Designing a minibinder against a phage portal protein

The target is a phage portal protein, or possibly one domain of it. Portal proteins form the channel through which DNA enters and leaves the phage head. The site combines an N-terminal helix, neighbouring strands and several polar loops and helices.

Target sequence: MTEELLKEAEVLVEESNEEEIEFDFLKEIELANDAGVTRTVYAPNIVPGRVYRKAISLQYQTRQRMYKNDGKGKYEKDEKGHYIPLEATEESELGLLELQEEFLVEYFNNQFTVEELRNGLDARKYQETLDHAYNSALGNPTVEVKKK

Starting 94-residue minibinder: SEEEKKEYILKKLKAMLVQIGMYLDRGQLFEANEYLVRFVDELGDYGKKMIEEKSEIGDIIDRGPSMPLDELREKLEKFFEYLKEKIKEMEKEQ

Predicted starting complex, target first:
């Protein structure tokens, strides 16, 4: 794709040479065992194309669960041209969650199982971590601006 | 202090500018929408001020999920331009 707006933003932020932009890809996760002892698991330094392709797949599967569609890539629109939301159900929400969990495990090169993830990752950080992995794989790290 | 609050907000606006630019360049409008909502909420009173100053922000918050994608992109681009202008204004005040 393009990076026109990103480059424009970087120029504006870095113009004074007093600040730097940090791009924080998901690098590690802390998982607790049954005794409550945590261990740190590190993501590989490279996101393989296999993982990138799965992030793209997750993106489409997420949209398919959110809006009325024919299952073949065509989305229904109302009279005003708006996509028509699907009603959220326990099945649809947990199904999407499971896809996100499976993706996070793959992002970390299967160094832990979905069960270990469900039992070991702090629930208060759960969705944030899932989102961070997905966005990191698509090339969208968390952004912070700090003084040099 | 007031200086620390101003510095915090300025850094947040700059981070948001980079983040939104990145989402827009990649066509990730849904992700940009969700991030904007969280960002404005995190800024508390300042976020409310932004909504008052730029109606597109409120439109995205209220209708972004159902908005036609072309309209959503256009409003997010206006938000990007608003952020640039706001950052420049705040830097001149320092």
């Amino acid at each position: 794709m393009t990076e026109e707006l990103l480059k424009e933003a970087e120029v504006l932020v870095e113009e004074s040479n007093e600040e730097e932009i940090e791009f924080d890809f998901l690098k590690e996760i802390e998982l607790a065992n049954d005794a409550g002892v945590t261990r740190t698991v590190y993501a590989p330094n490279i996101v393989p194309g296999r993982v990138y392709r799965k992030a793209i797949s997750l993106q489409y599967q997420t949209r398919q669960r959110m809006y009325k569609n024919d299952g073949k890539g065509k989305y229904e629109k109302d009279e005003k041209g708006h996509y028509i939301p699907l009603e959220a159900t326990e099945e649809s929400e947990l199904g999407l969650l499971e896809l996100q969990e499976e993706f996070l495990v793959e992002y970390f090169n299967n160094q832990f199982t979905v069960e270990e993830l469900r039992n070991g990752l702090d629930a208060r950080k759960y969705q944030e971590t899932l989102d961070h992995a997905y966005n990191s794989a698509l090339g969208n790290p968390t952004v912070e601006v700090k003084k040099k | 202090s007031e200086e620390e609050k101003k510095e915090y907000i300025l850094k947040k606006l700059k981070a948001m500018l980079v983040q939104i630019g990145m989402y827009l360049d990649r066509g990730q409008l849904f992700e940009a929408n969700e991030y904007l909502v969280r960002f404005v909420d995190e800024l508390g009173d300042y976020g409310k001020k932004m909504i008052e100053e730029k109606s597109e922000i409120g439109d995205i918050i209220d209708r972004g999920p159902s908005m036609p994608l072309d309209e959503l992109r256009e409003k997010l681009e206006k938000f990007f331009e608003y952020l640039k202008e706001k950052i420049k204004e705040m830097e001149k005040e320092q």

At the start, the binder's first helix lay across target L5, L6, A9, L12, I21, F23 and V143. Its second helix reached target Y134, and a later segment approached target Y67, H82 and Y83. Each design was compared with the best so far, the incumbent. All structures and effects on binding here were predicted by a model, not measured in a laboratory.

The first design, F30->Y in the binder's second helix, scored above the starting sequence. The phenylalanine had made no consistent contact, whereas tyrosine packed against target R63 and hydrogen-bonded to it. The backbone of binder P65 also gained a bond to that arginine. The added hydroxyl probably gave the ring a polar anchor, and this design became the incumbent.

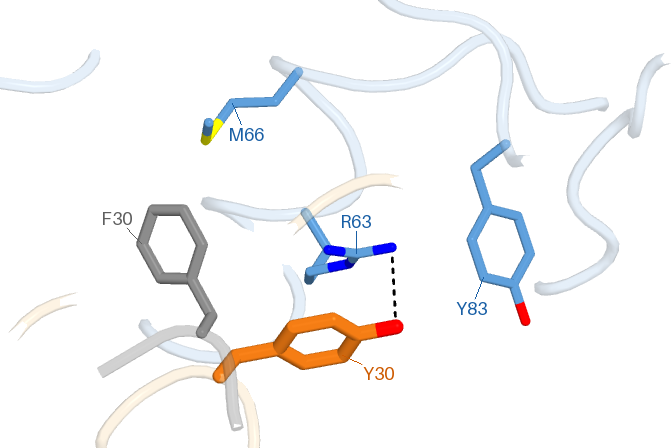
F30->Y beside target R63, M66 and Y83, with the old side chain gray, the new one orange and target residues blue. These views use one predicted model apiece and draw its polar contacts as dashes; only those that persist from model to model count as bonds in the text.

Q19->Y, in the first helix, scored about level with the incumbent and was not kept. Tyrosine preserved the packing on target V143 but gave up glutamine's hydrogen bonds to the backbone of target P141 and V143. New contacts elsewhere, including binder M22 against target L6, may have compensated.

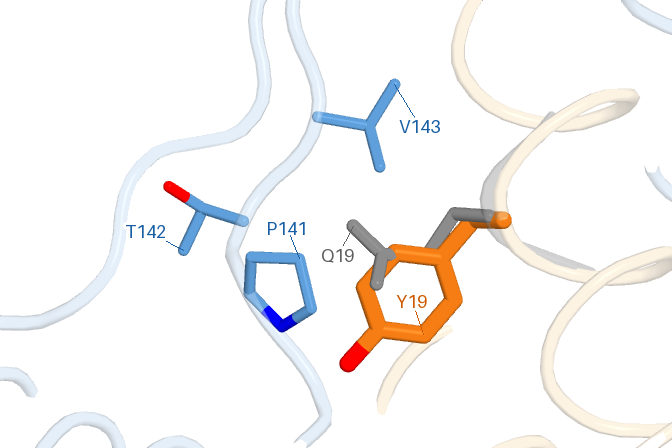
Q19->Y with target P141, T142 and V143.

With S66->L in the fourth helix, the design fell below the incumbent. Leucine retained the backbone-to-backbone hydrogen bond with target Y83 and added packing on target Y67 and P85. However, binder P65 lost its bond to target R63, suggesting that the extra bulk shifted this segment.

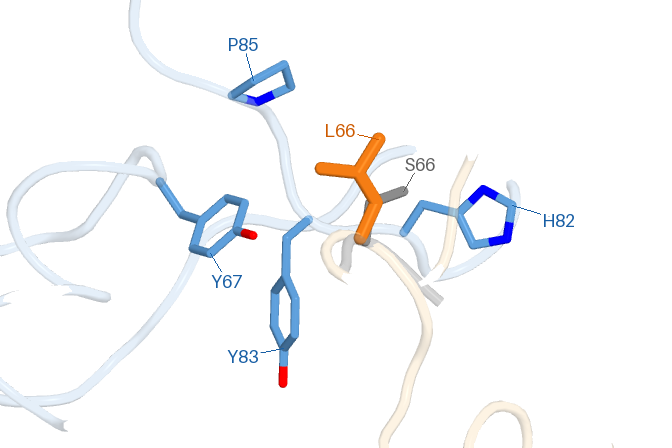
S66->L with target Y67, H82, Y83 and P85.

G21->A, in the first helix, scored above the incumbent and was carried forward. Glycine had only grazed target L5 and L6, while alanine packed against both, and neighbouring binder M22 gained contact with target L6 and F23. The methyl group plausibly filled a small hydrophobic gap, and alanine also favors a helix more than glycine does.

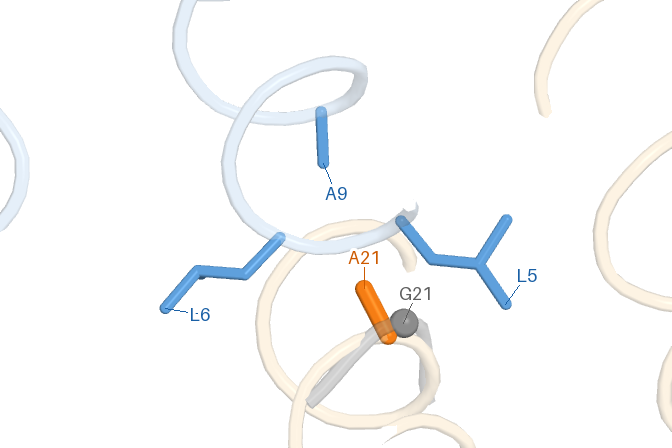
G21->A with target L5, L6 and A9.

Next door, M22->I made little difference to the score, so methionine stayed. Both side chains packed on target L6, F23 and P141, with isoleucine exchanging target V143 for N140. Either hydrophobic shape appeared to suit this patch.

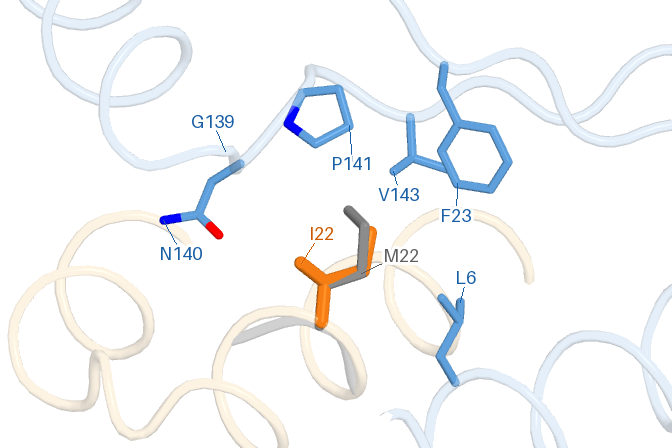
M22->I with target L6, F23, N140, P141 and V143.

The design carrying S66->F scored far below the incumbent. Phenylalanine kept serine's backbone bond to target Y83 and packed on target H82 and P85, but the bond from binder P65 to target R63 disappeared, as it had with leucine. Both results suggested that large hydrophobic side chains disturb this region, even while adding contacts.

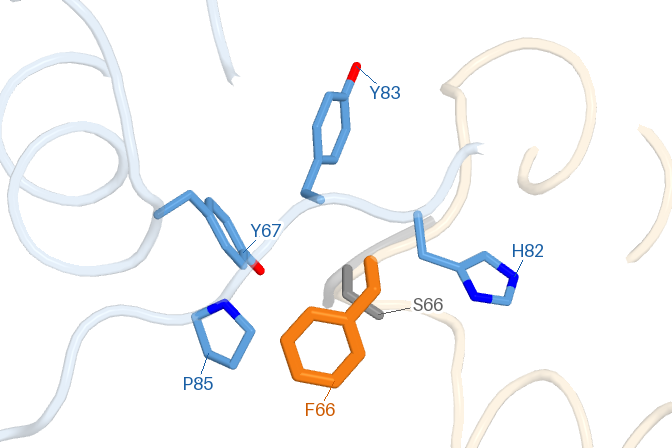
S66->F with target Y67, H82, Y83 and P85.

P65->R, also in the fourth helix, landed far below the incumbent. Proline's backbone had accepted hydrogen bonds from target R63 and Y67. Arginine packed on target M66 and Y67 but held only the bond to Y67. Losing proline's rigidity, or bringing a positive charge near target R63, could explain the drop.

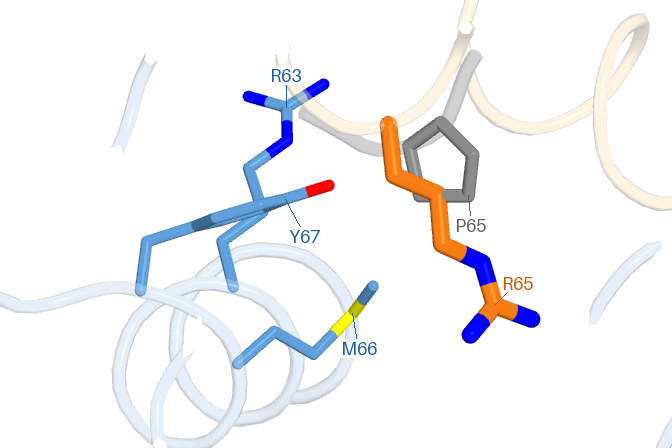
P65->R with target R63, M66 and Y67.

Back in the first helix, L24->S scored roughly the same as the incumbent and was set aside. Leucine had packed on target L5, which serine hardly reached. Meanwhile, binder Y23 traded its bond to target N135 for bonds to the backbone of target N140 and P141. The leucine contact seemed dispensable, at least with that rearrangement.

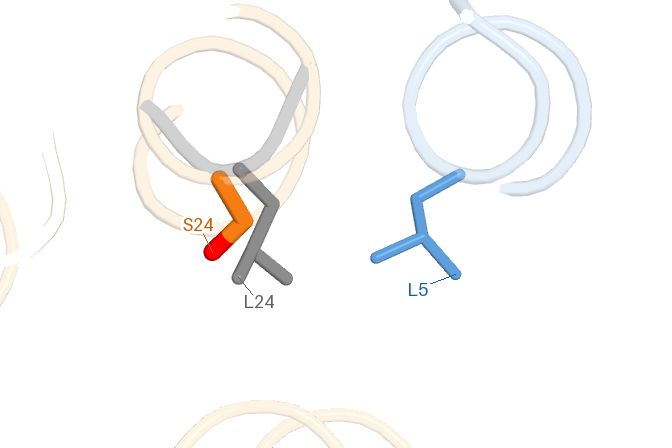
L24->S with target L5.

P68->Y, in the loop after the fourth helix, put the design far below the incumbent. Tyrosine touched target G81 just as proline had, but the backbone bonds from binder P65 to target R63 and from binder S66 to target Y83 were lost. Proline probably held the loop in a shape that supported them.

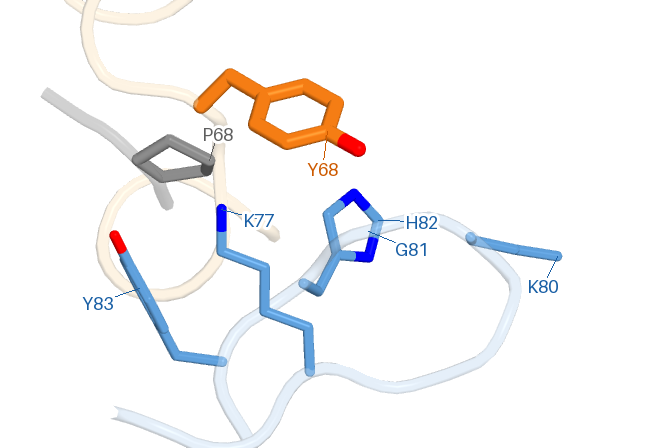
P68->Y with target G81, H82 and Y83.

R26->K, in the first helix, left the score essentially unchanged and was not adopted. Lysine kept the positive charge and the hydrogen bond to the backbone of target G139. It lacked arginine's bond to target N140, which apparently contributed little.

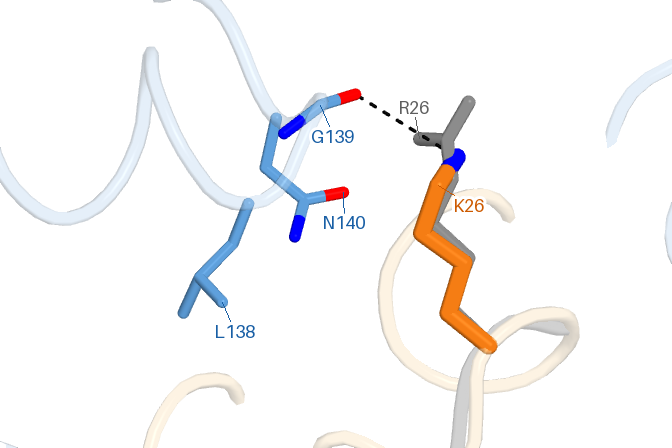
R26->K with target L138, G139 and N140.

The mutation Q28->N, in the loop after the first helix, scored above the incumbent and replaced it. The shorter amide still hydrogen-bonded to target N140 but no longer packed on target L138. Binder E31 took up that packing, while binder R26 lost its bond to N140. Shortening the side chain may have let the second helix settle better, though the contacts did not clearly explain the gain.

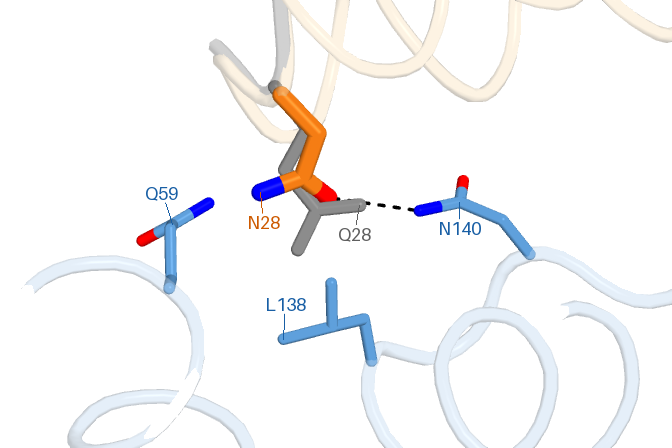
Q28->N with target Q59, L138 and N140.

Tried on this new background, M22->I again scored level with the incumbent. Isoleucine made the same exchange of target V143 for N140, and binder N28 gained a hydrogen bond to target Q59. That bond brought no evident advantage, and methionine remained.

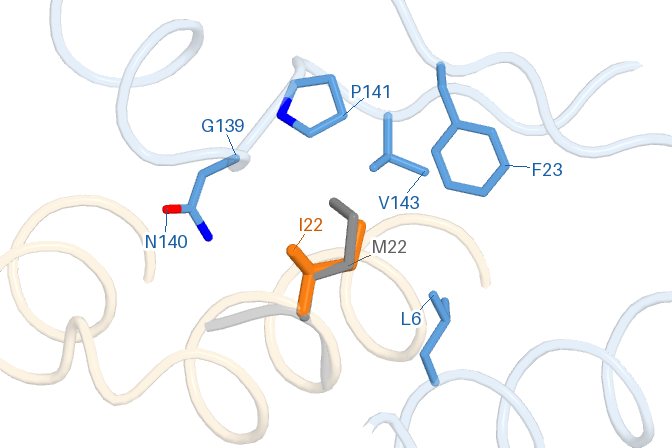
M22->I on the N28 background, with target L6, F23, N140, P141 and V143.

Y30->K sent the design far below the incumbent. Tyrosine's packing and hydrogen bond with target R63 vanished, and lysine merely brushed target Y67. Binder P65 lost its bond to R63 too. A flexible, positive side chain was probably a poor neighbour for the arginine, whose flat charged group can rest against an aromatic ring.

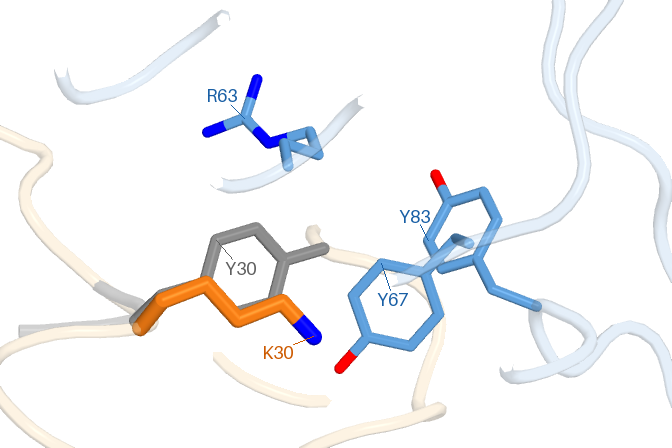
Y30->K with target R63, Y67 and Y83.

In the first helix, Y23->W scored below the incumbent. Tyrosine had hydrogen-bonded to target N135 and packed on N135 and N140, while tryptophan found no lasting contact. Binder L24 and D25 also lost interactions with target L5. The larger ring, lacking the hydroxyl, seemed to fit this polar spot less well.

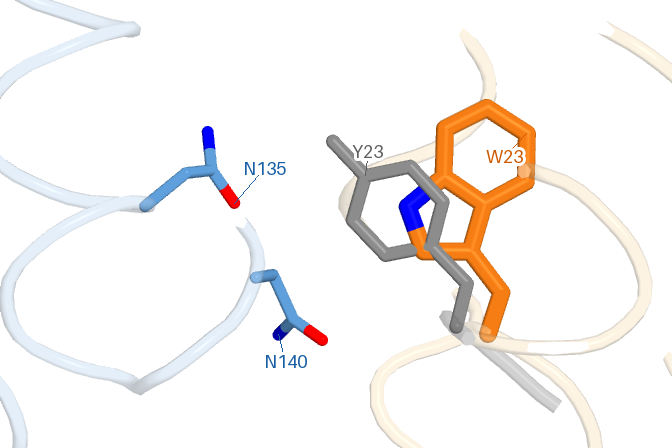
Y23->W with target N135 and N140.

A21->F scored far below the incumbent. Phenylalanine still packed on target L5 and L6, but binder M22 lost contact with L6, binder L24 with L5, and binder D25 lost its bond to the L5 backbone. A gap that suited a methyl group was likely too small for a ring, which would wedge the helices apart.

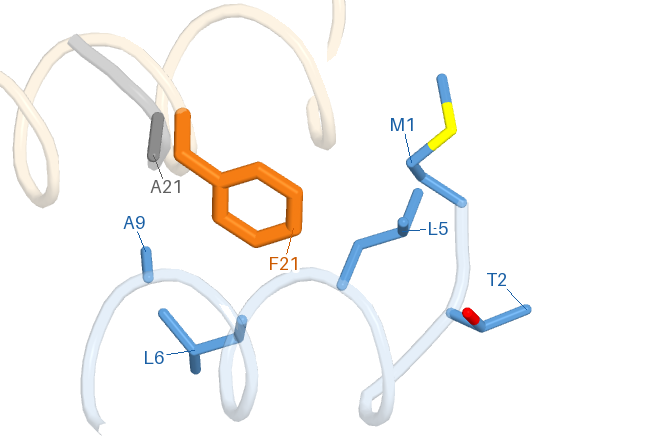
A21->F with target L5, L6 and A9.

The best design overall combined F30->Y, G21->A and Q28->N. It scored far above the start, and its interface was predicted with confidence.

Final sequence: SEEEKKEYILKKLKAMLVQIAMYLDRGNLYEANEYLVRFVDELGDYGKKMIEEKSEIGDIIDRGPSMPLDELREKLEKFFEYLKEKIKEMEKEQ

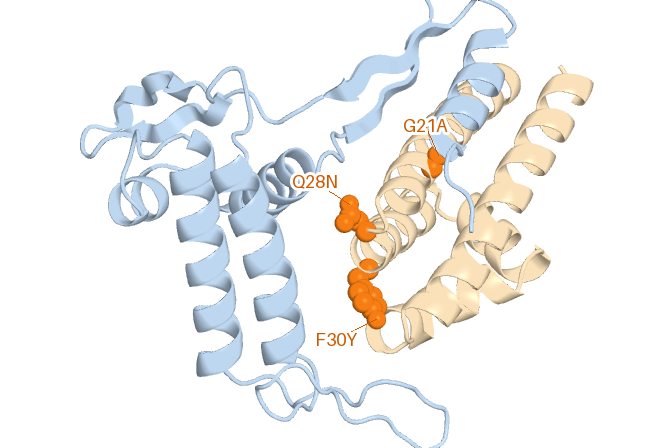
The final complex, with the target pale blue, the binder pale orange and side chains that differ from the start as orange spheres.

For this target, the predictions favor a first helix that lays hydrophobic binder residues L17, V18, A21 and M22 against the target's N-terminal helix and adjoining strands. Position 21 did best with alanine, while 22 accepted methionine or isoleucine. Binder D25 bonded to the backbone of target L5 and L6, and binder E7, K14 and K84 formed salt bridges with target K147, E19 and E8, respectively. Those charged positions, like 17 and 18, were never varied, so their importance is inferred from contacts alone.

On the polar side, the predictions favor binder tyrosines at 30, against target R63, and at 23, against target N135, with asparagine at 28 bonding to target N140. They also favor keeping P65, a small S66 and P68, which appeared to position the binder's backbone for hydrogen bonding. Binder positions 19, 24 and 26 tolerated the substitutions tried. The changes predicted to weaken binding, and so to avoid, are large hydrophobic side chains at 21 or 66, tryptophan at 23, positive charge at 30 or 65, and tyrosine in place of the proline at 68.